Substitutions in a minibinder against a cyclic nucleotide-binding domain

The site on this target, a cyclic nucleotide-binding domain-containing protein from Alphaproteobacteria, is a largely helical surface of leucine, isoleucine and valine interspersed with polar and charged groups. A binder has to cover the hydrocarbon while leaving those groups with partners or access to water.

Target sequence: MNGGRVGADDIALISIFQDLGAEERAAIASVCRKLHFRAGEPIISTGGADHDVYFMLDGEAEVVNHTIIGNALHLDALSAGAYFGELSALDGGPRSAEVQTLSDCVVAAMPPSEFRQVLVDYPSVLVLVLHNLAQMIRAANLTVLQHATI

Starting binder sequence: SIRGFLVVKLQNVHEHYPPDANPAFLAELDRLADEILSAMDQLLEGMAEARRGATEGERRRADEAVDEIEDGFYEFGEILEQKRRDAAAERARQ

Folding the sequences together gives this model.
Amino acid sequence: MNGGRVGADDIALISIFQDLGAEERAAIASVCRKLHFRAGEPIISTGGADHDVYFMLDGEAEVVNHTIIGNALHLDALSAGAYFGELSALDGGPRSAEVQTLSDCVVAAMPPSEFRQVLVDYPSVLVLVLHNLAQMIRAANLTVLQHATI
Amino acid sequence: SIRGFLVVKLQNVHEHYPPDANPAFLAELDRLADEILSAMDQLLEGMAEARRGATEGERRRADEAVDEIEDGFYEFGEILEQKRRDAAAERARQ
Repeated sequence: MNGGRVGADDIALISIFQDLGAEERAAIASVCRKLHFRAGEPIISTGGADHDVYFMLDGEAEVVNHTIIGNALHLDALSAGAYFGELSALDGGPRSAEVQTLSDCVVAAMPPSEFRQVLVDYPSVLVLVLHNLAQMIRAANLTVLQHATI
Repeated sequence: SIRGFLVVKLQNVHEHYPPDANPAFLAELDRLADEILSAMDQLLEGMAEARRGATEGERRRADEAVDEIEDGFYEFGEILEQKRRDAAAERARQ
């Protein structure tokens, strides 16, 4: 449910925005909605038409994936400072995983068109997102290395 | 292009899979690669379209991240090849 406005201080929690100044953070906040979820409520469900990017402001969630590699990529809980849902926002594809709350959560939600515009407006953010993709590949490689089945 | 380079790398890796590889696992690998390549393609297009222009430092850091992605896919191929060699050696001992 809607839970007020996202402020620049909320955006400052998110790692990919940490190098932005106050004016840039306020601009980013202005295109987000603040949402609250109760423990046990899904934030992202498979097959949903929603392609928003979510930024965790408070609480804990987990990625639920039914594939071997997907489970290994998302072993850690999503907590304040994390973002998720970006792959669907970038390519327009279907949600490939579910995100389930472990506690009550507060998130900022950004429409995919606004997320893409943020990357165009702030190349430093785009660079950090690229770096995070590289880390996702490293995690996938470690998973494949540790599993005997191929 | 970088996407073209990565596609060639993935095709070479796929050609070296053992014939008895798990089809579900192969499908997961293909889907993951497609998702990462698609996301990377969108990010690089955004960099080229940046209205304020990327600084030289930002361009260098972007290039480094792409190099890490390429290295990750190359390393993936090395892991699969080693697993093929190990499987062949085990069969030879039996």

The 94-residue minibinder meets the site mainly through its second and third helices. Computation, not measurement, supplies every structure here and every judgment of whether binding rises, falls or holds. Each variant is made from, and compared with, the best design so far, called the incumbent.

(1) R61→W, G72→L and K83→W all lie in binder helix 3. In the starting design, R61 touches target V127, the G72 backbone hydrogen-bonds to target N141, and K83 meets target L145 and I150 while bonding to the H147 backbone. The variant is a far poorer predicted binder and is set aside. It cannot be placed reliably on the target. The added bulk may be responsible, but no one substitution can be blamed.

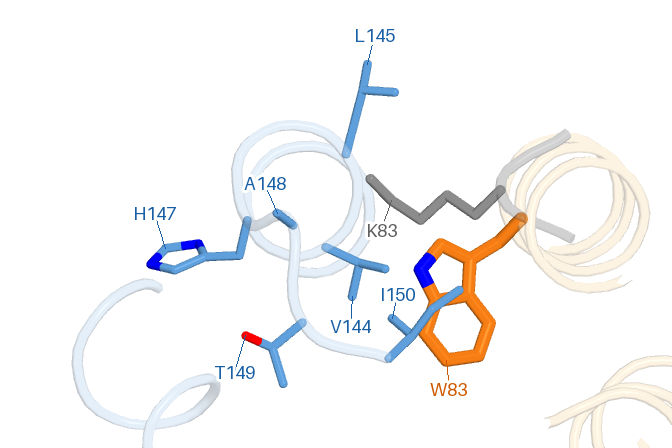
K83→W, overlaid on the earlier pose near target L145, H147 and I150, with the old side chain gray, the new one orange and target residues blue. Throughout, dashed lines are the polar contacts of just the one model drawn; the discussion ignores those that don't recur across predictions.

(2) E28→V and A50→L alter helix 2, and E68→V alters helix 3. Binder E28 hydrogen-bonds to the backbone of target I68 and I69, A50 touches target V120, and E68 bonds to target H131. A much poorer predicted binder results, with no dependable pose. Valine side chains cannot form hydrogen bonds, so losing either glutamate is a plausible cause.

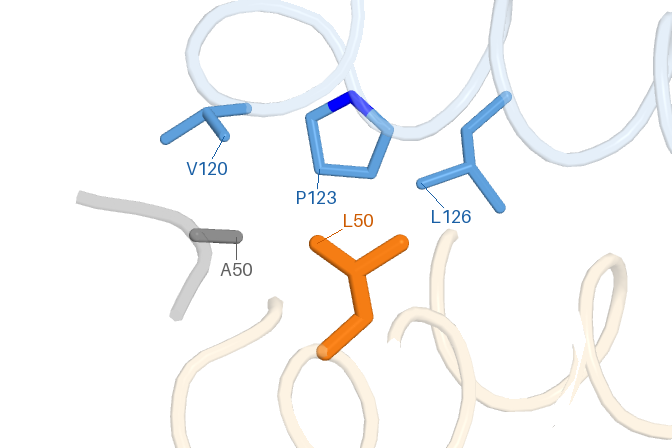
A50→L, overlaid on the earlier pose beside target V120, P123 and L126.

(3) E35→D and G46→I in helix 2 accompany F76→Y in helix 3. Binder E35 grazes target L87 and S96, G46 scarcely reaches target V120 and L126, and F76 rests against target N141 and V144. This is a far better predicted binder and becomes the incumbent. I46 contacts target R116, L119, V120 and L126, Y76 meets target I137 and V144, and binder E49 gains a salt bridge to target R116. D35 sits near the like charge of target D91. Filling the space over the glycine is a likely benefit, although that substitution is not tested alone.

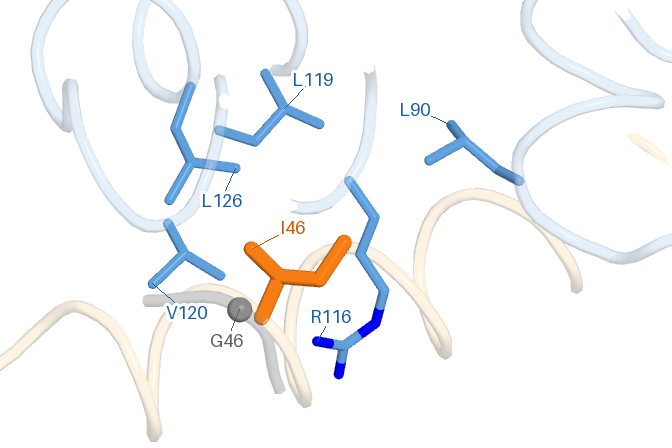
G46→I among target L90, R116, L119, V120 and L126.

(4) F25→E in helix 2 joins G72→L and K83→I. In the incumbent, F25 touches target H147, G72 bonds to target N141, and K83 contacts target V144 and bonds to its backbone. The combination gives a far poorer predicted binder whose position on the target is uncertain. A charge in place of an aromatic ring, or crowding at position 72, could contribute.

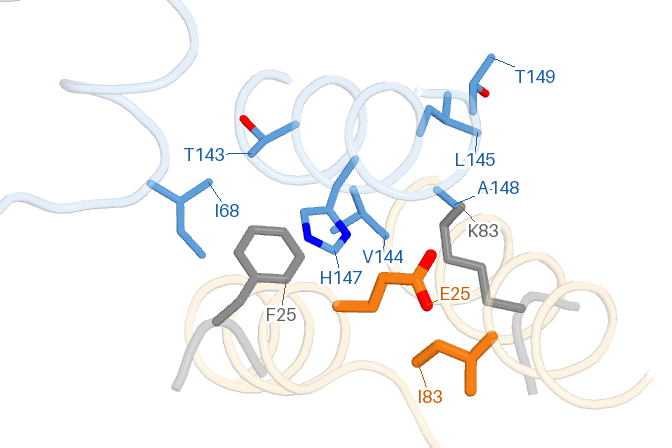
K83→I and F25→E, overlaid on the earlier pose near target I68, V144, H147 and A148.

(5) D35→P and L43→R in helix 2 come with I79→N in helix 3. Binder D35 lies near target D91, L43 nestles among target L90, V129, L130 and L133, and I79 touches target N141, V144 and L145. The variant is a much poorer predicted binder, and no reliable complex emerges. Each substitution is suspect: proline disrupts helices, arginine brings charge into a nonpolar patch, and asparagine gives up hydrophobic surface.

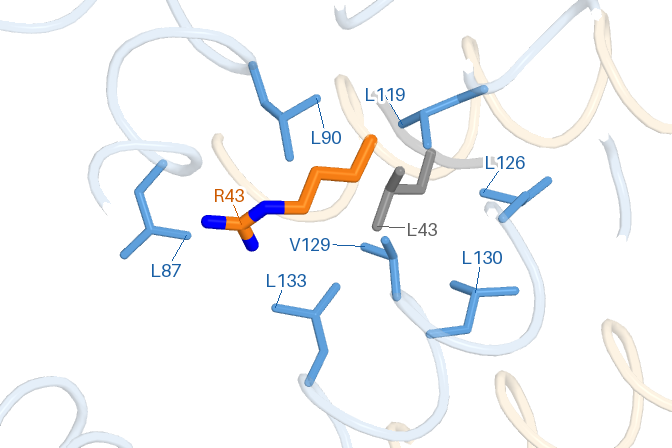
L43→R with target L90, V129, L130 and L133.

(6) I46→T and Y76→L replace the binder isoleucine against target R116, L119, V120 and L126 and the tyrosine against target I137 and V144. Predicted binding is about the same, so the incumbent stays. T46 still reaches target L119 and V120, and L76 keeps target V144. A smaller branched residue may suffice at position 46, and the ring at 76 appears dispensable in this pairing.

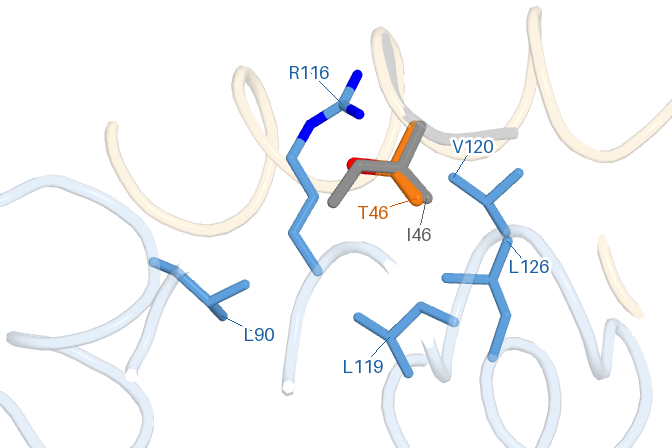
I46→T beside target R116, L119, V120 and L126.

(7) A50→L, now alone, enlarges the binder alanine that touches target V120. The result is a comparable predicted binder and is not carried forward. Leucine adds contact with target P123, while binder R61 loses target V127, so gains and losses may offset. This tolerance suggests that variant 2 suffers from one or both glutamate substitutions.

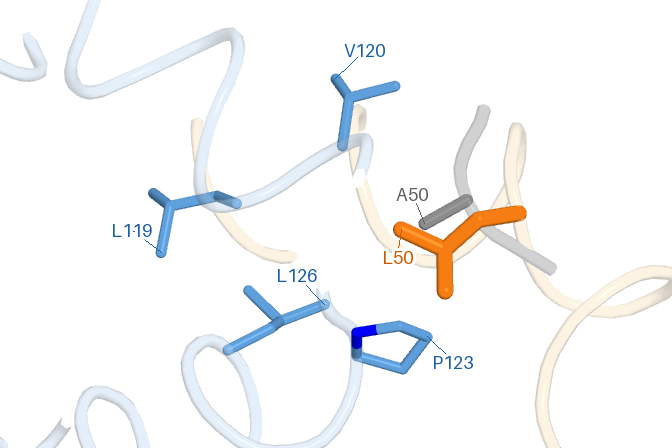
A50→L near target L119, V120, P123 and L126.

(8) I36→Q changes a helix 2 residue lying against target M136 and I137. The variant is a better predicted binder and takes over as incumbent. Q36 keeps only target I137, which binder I69 now touches as well. Glutamine may suit a partly exposed position, offering methylene groups to the target and an amide to water, but the contacts do not clearly explain the gain.

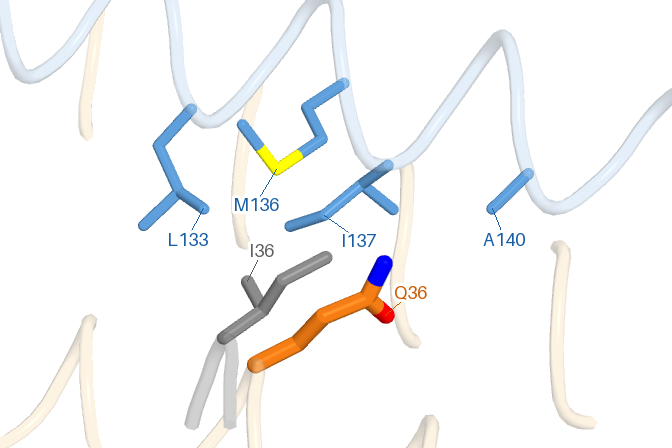
I36→Q with target L133, M136, I137 and A140.

(9) L29→Y and L43→F put aromatic rings on helix 2, where L29 touches target V144 and L43 meets target L90, V129 and L130. Together they make a far poorer predicted binder. Yet Y29 gains a hydrogen bond to target N141, and F43 extends to target L119, L126 and L133. Binder L32, V66 and E68 lose their respective interactions with target A140, L130 and R138, so the larger side chains may shift how the helices sit.

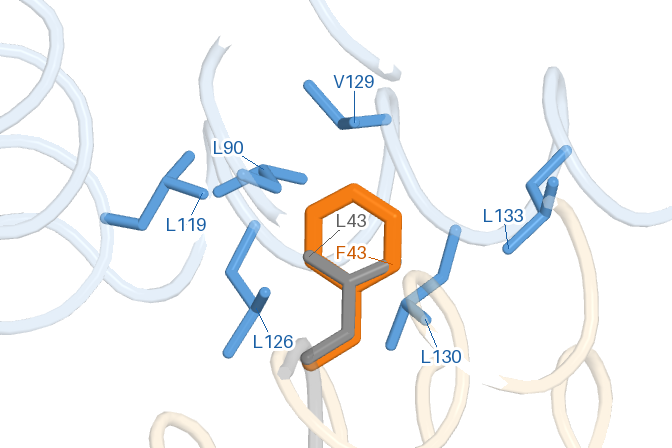
L43→F among target L90, L119, L126, V129, L130 and L133.

(10) E45→R in helix 2 is combined with F73→W and K83→R in helix 3. Binder E45 only brushes target R116, F73 touches target I137, and K83 bonds to the backbone of target V144, L145 and H147. The variant is a much poorer predicted binder. R45 has no persistent contact, W73 merely grazes target N141, and R83 touches target L145 without the backbone bonds. These losses may matter, as may reversing a charge near target R116.

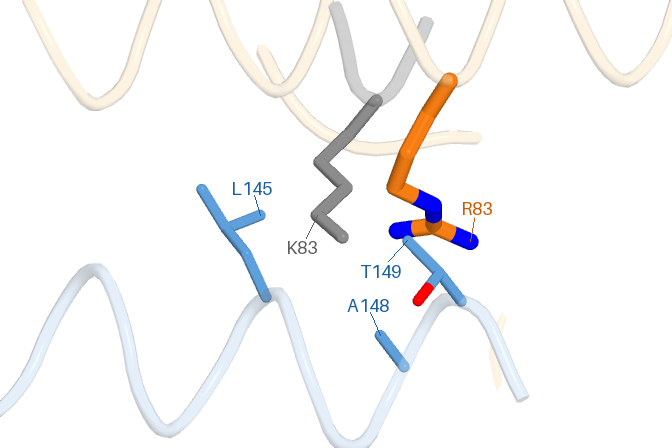
K83→R near target L145, A148 and T149, with the old binder overlaid on the new pose.

(11) E45→W alone replaces the binder glutamate at the fringe of target R116. It yields a far poorer predicted binder. Tryptophan finds no stable partner, and the three interactions lost in variant 9 disappear again. Direct contacts explain little, but both replacements at position 45 remove a negative charge that may complement target R116 at a distance.

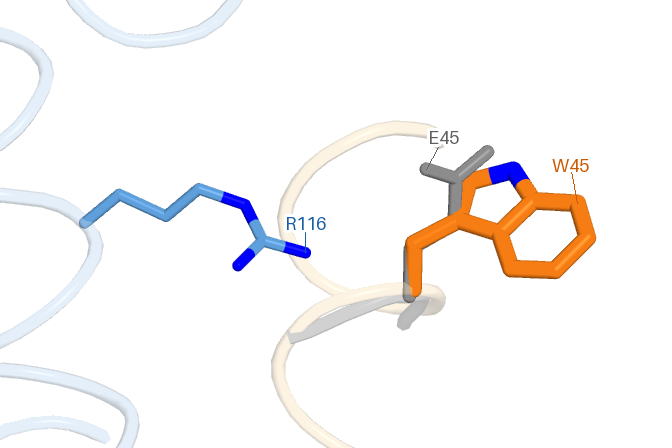
E45→W beside target R116.

(12) E58→M changes a residue early in helix 3 that leans on target P123. This is a much poorer predicted binder. Methionine retains that contact and adds target S124, but distant binder E28 loses its bonds to the backbone of target I68 and I69. The binder may shift as a whole, for reasons the local contacts do not reveal.

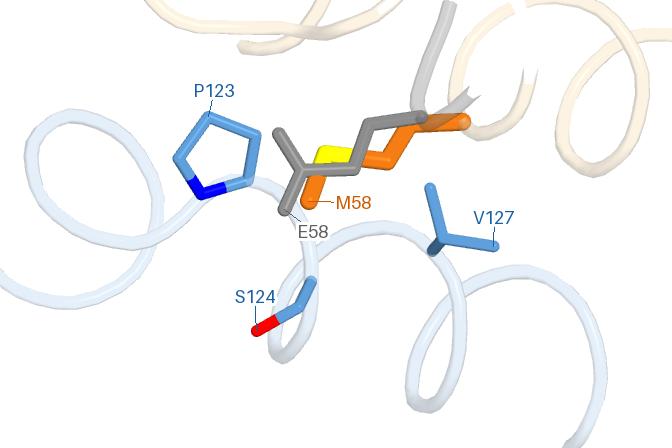
E58→M with target P123, S124 and V127.

(13) M47→W in helix 2 and A65→S in helix 3 alter residues touching target L126 and L130, respectively. The pair produces a far poorer predicted binder. Both contacts persist and W47 adds target V127, but binder E28 loses backbone bonds to target I68 and I69, and E49 loses its salt bridge. Either the bulky indole or a hydroxyl against leucine could unsettle the fit.

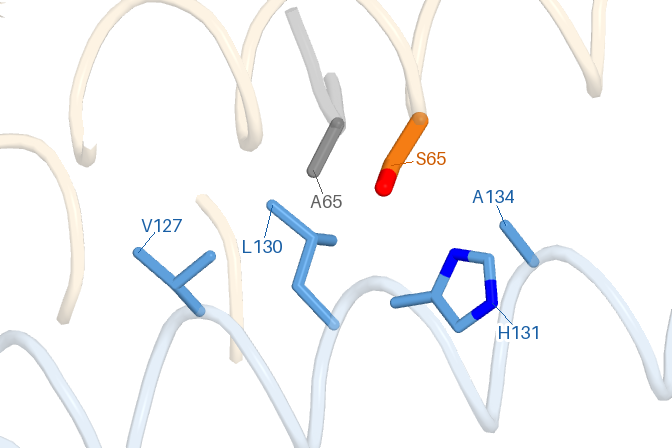
A65→S near target V127, L130, H131 and A134.

(14) E49→A in helix 2 and E75→Q in helix 3 remove two negative charges. Binder E49 pairs with target R116 and touches target V120, while E75 hydrogen-bonds to target N141. The variant is a roughly equivalent predicted binder and is not kept. A49 and Q75 preserve the contacts with target V120 and N141. Binder Q42 gains a hydrogen bond to target R116, perhaps compensating for the salt bridge.

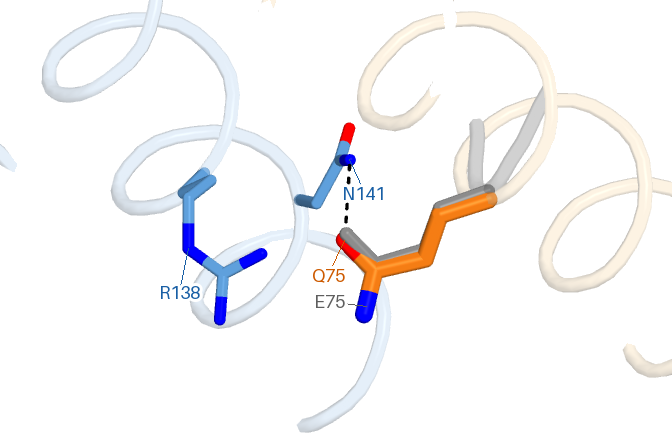
E75→Q beside target R138 and N141.

(15) G72→Y adds a side chain where the binder backbone bonds to target N141. A far poorer predicted binder follows. Tyrosine lies against target R138, and the backbone bond is gone. The helices probably need to approach closely here, which would also fit both variants containing G72→L.

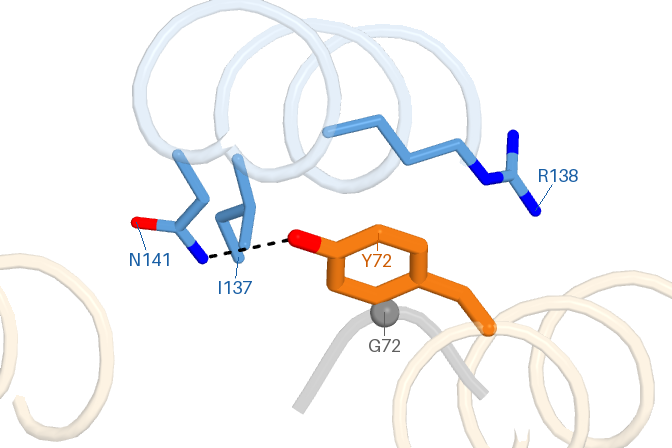
G72→Y with target I137, R138 and N141.

(16) M40→Y in helix 2 accompanies K83→I. Binder M40 hardly reaches target L133, while K83 bonds to the backbone of target V144, L145 and H147. The variant is a better predicted binder, and both substitutions are carried forward. Y40 rests against target L133, and I83 trades the backbone bonds for contact with target A148. Added nonpolar contact may explain the gain, though the shares are unknown. K83→I alone is therefore unlikely to account for variant 4.

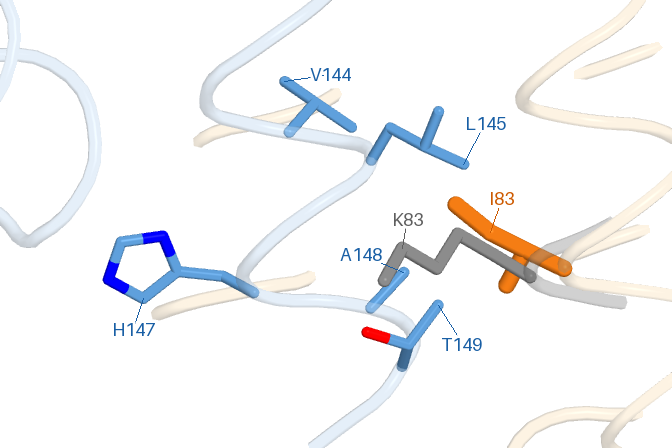
K83→I near target V144, L145, H147 and A148.

(17) A62→L enlarges a helix 3 residue in marginal contact with target V127 and L130. Predicted binding is essentially unchanged, and the incumbent stands. Leucine reaches target L126 and V127, while binder E28 loses its bond to the target G70 backbone, possibly cancelling any benefit.

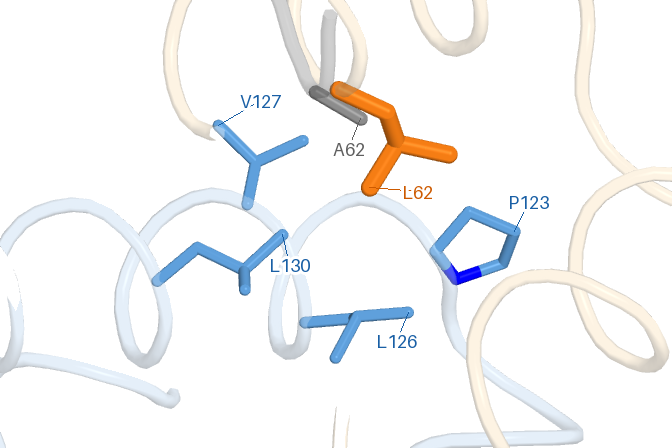
A62→L with target P123, L126, V127 and L130.

(18) S38→D in helix 2 is paired with R60→A in helix 3. Binder S38 hydrogen-bonds to target D91, and R60 has no lasting target contact. The outcome is a similar predicted binder, which is not adopted. D38 still touches target D91, with like charges replacing the hydrogen bond, and A60 stays clear of the target. Exposure to water may soften the repulsion.

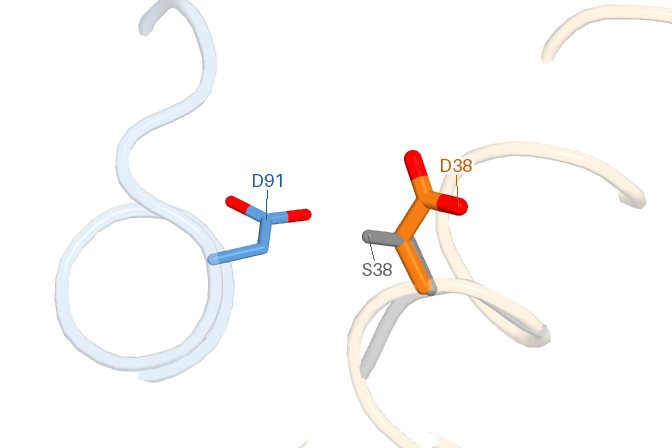
S38→D beside target D91.

The best design overall is variant 16, a far better predicted binder than the start, with a confidently modelled interface. It carries E35→D, I36→Q, M40→Y, G46→I, F76→Y and K83→I.

Final binder sequence: SIRGFLVVKLQNVHEHYPPDANPAFLAELDRLADDQLSAYDQLLEIMAEARRGATEGERRRADEAVDEIEDGFYEYGEILEQIRRDAAAERARQ

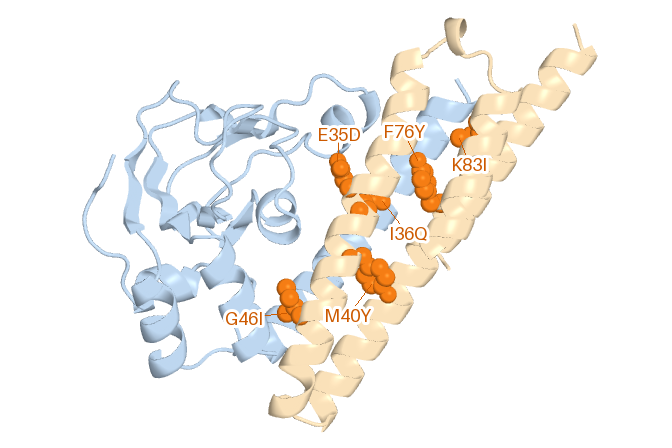
The final complex, with the target pale blue, the binder pale orange and side chains that differ from the start as orange spheres.

The predictions favor a center of moderately sized nonpolar side chains. Binder L43, I46, M47, A65 and I69 cover target L90 and the hydrophobic surface from L119 to I137, with binder F73 alongside. Position 46 appears to want a branched side chain, and glutamine is preferred to isoleucine at 36. Binder F25, L29, Y76 and I79 extend the cover toward target V144, L145 and A148, and binder Y40 and I83 are favored as a pair.

Among polar features, the predictions favor keeping binder E28 against the backbone of target I68 to G70, binder E68 at target H131, and glycine at 72 for a backbone bond to target N141, although the two glutamates are only tested together. Binder E45 and E58 are also best retained despite their sparse contacts. Positions 38, 49, 50, 60, 62, 75 and 76 show more latitude. The substitutions to avoid are bulk at 72, tryptophan at 45 and methionine at 58, and, on the evidence of combined changes, charge or a ring at 43 and proline within helix 2. Additional local contacts alone do not reliably make a better predicted binder.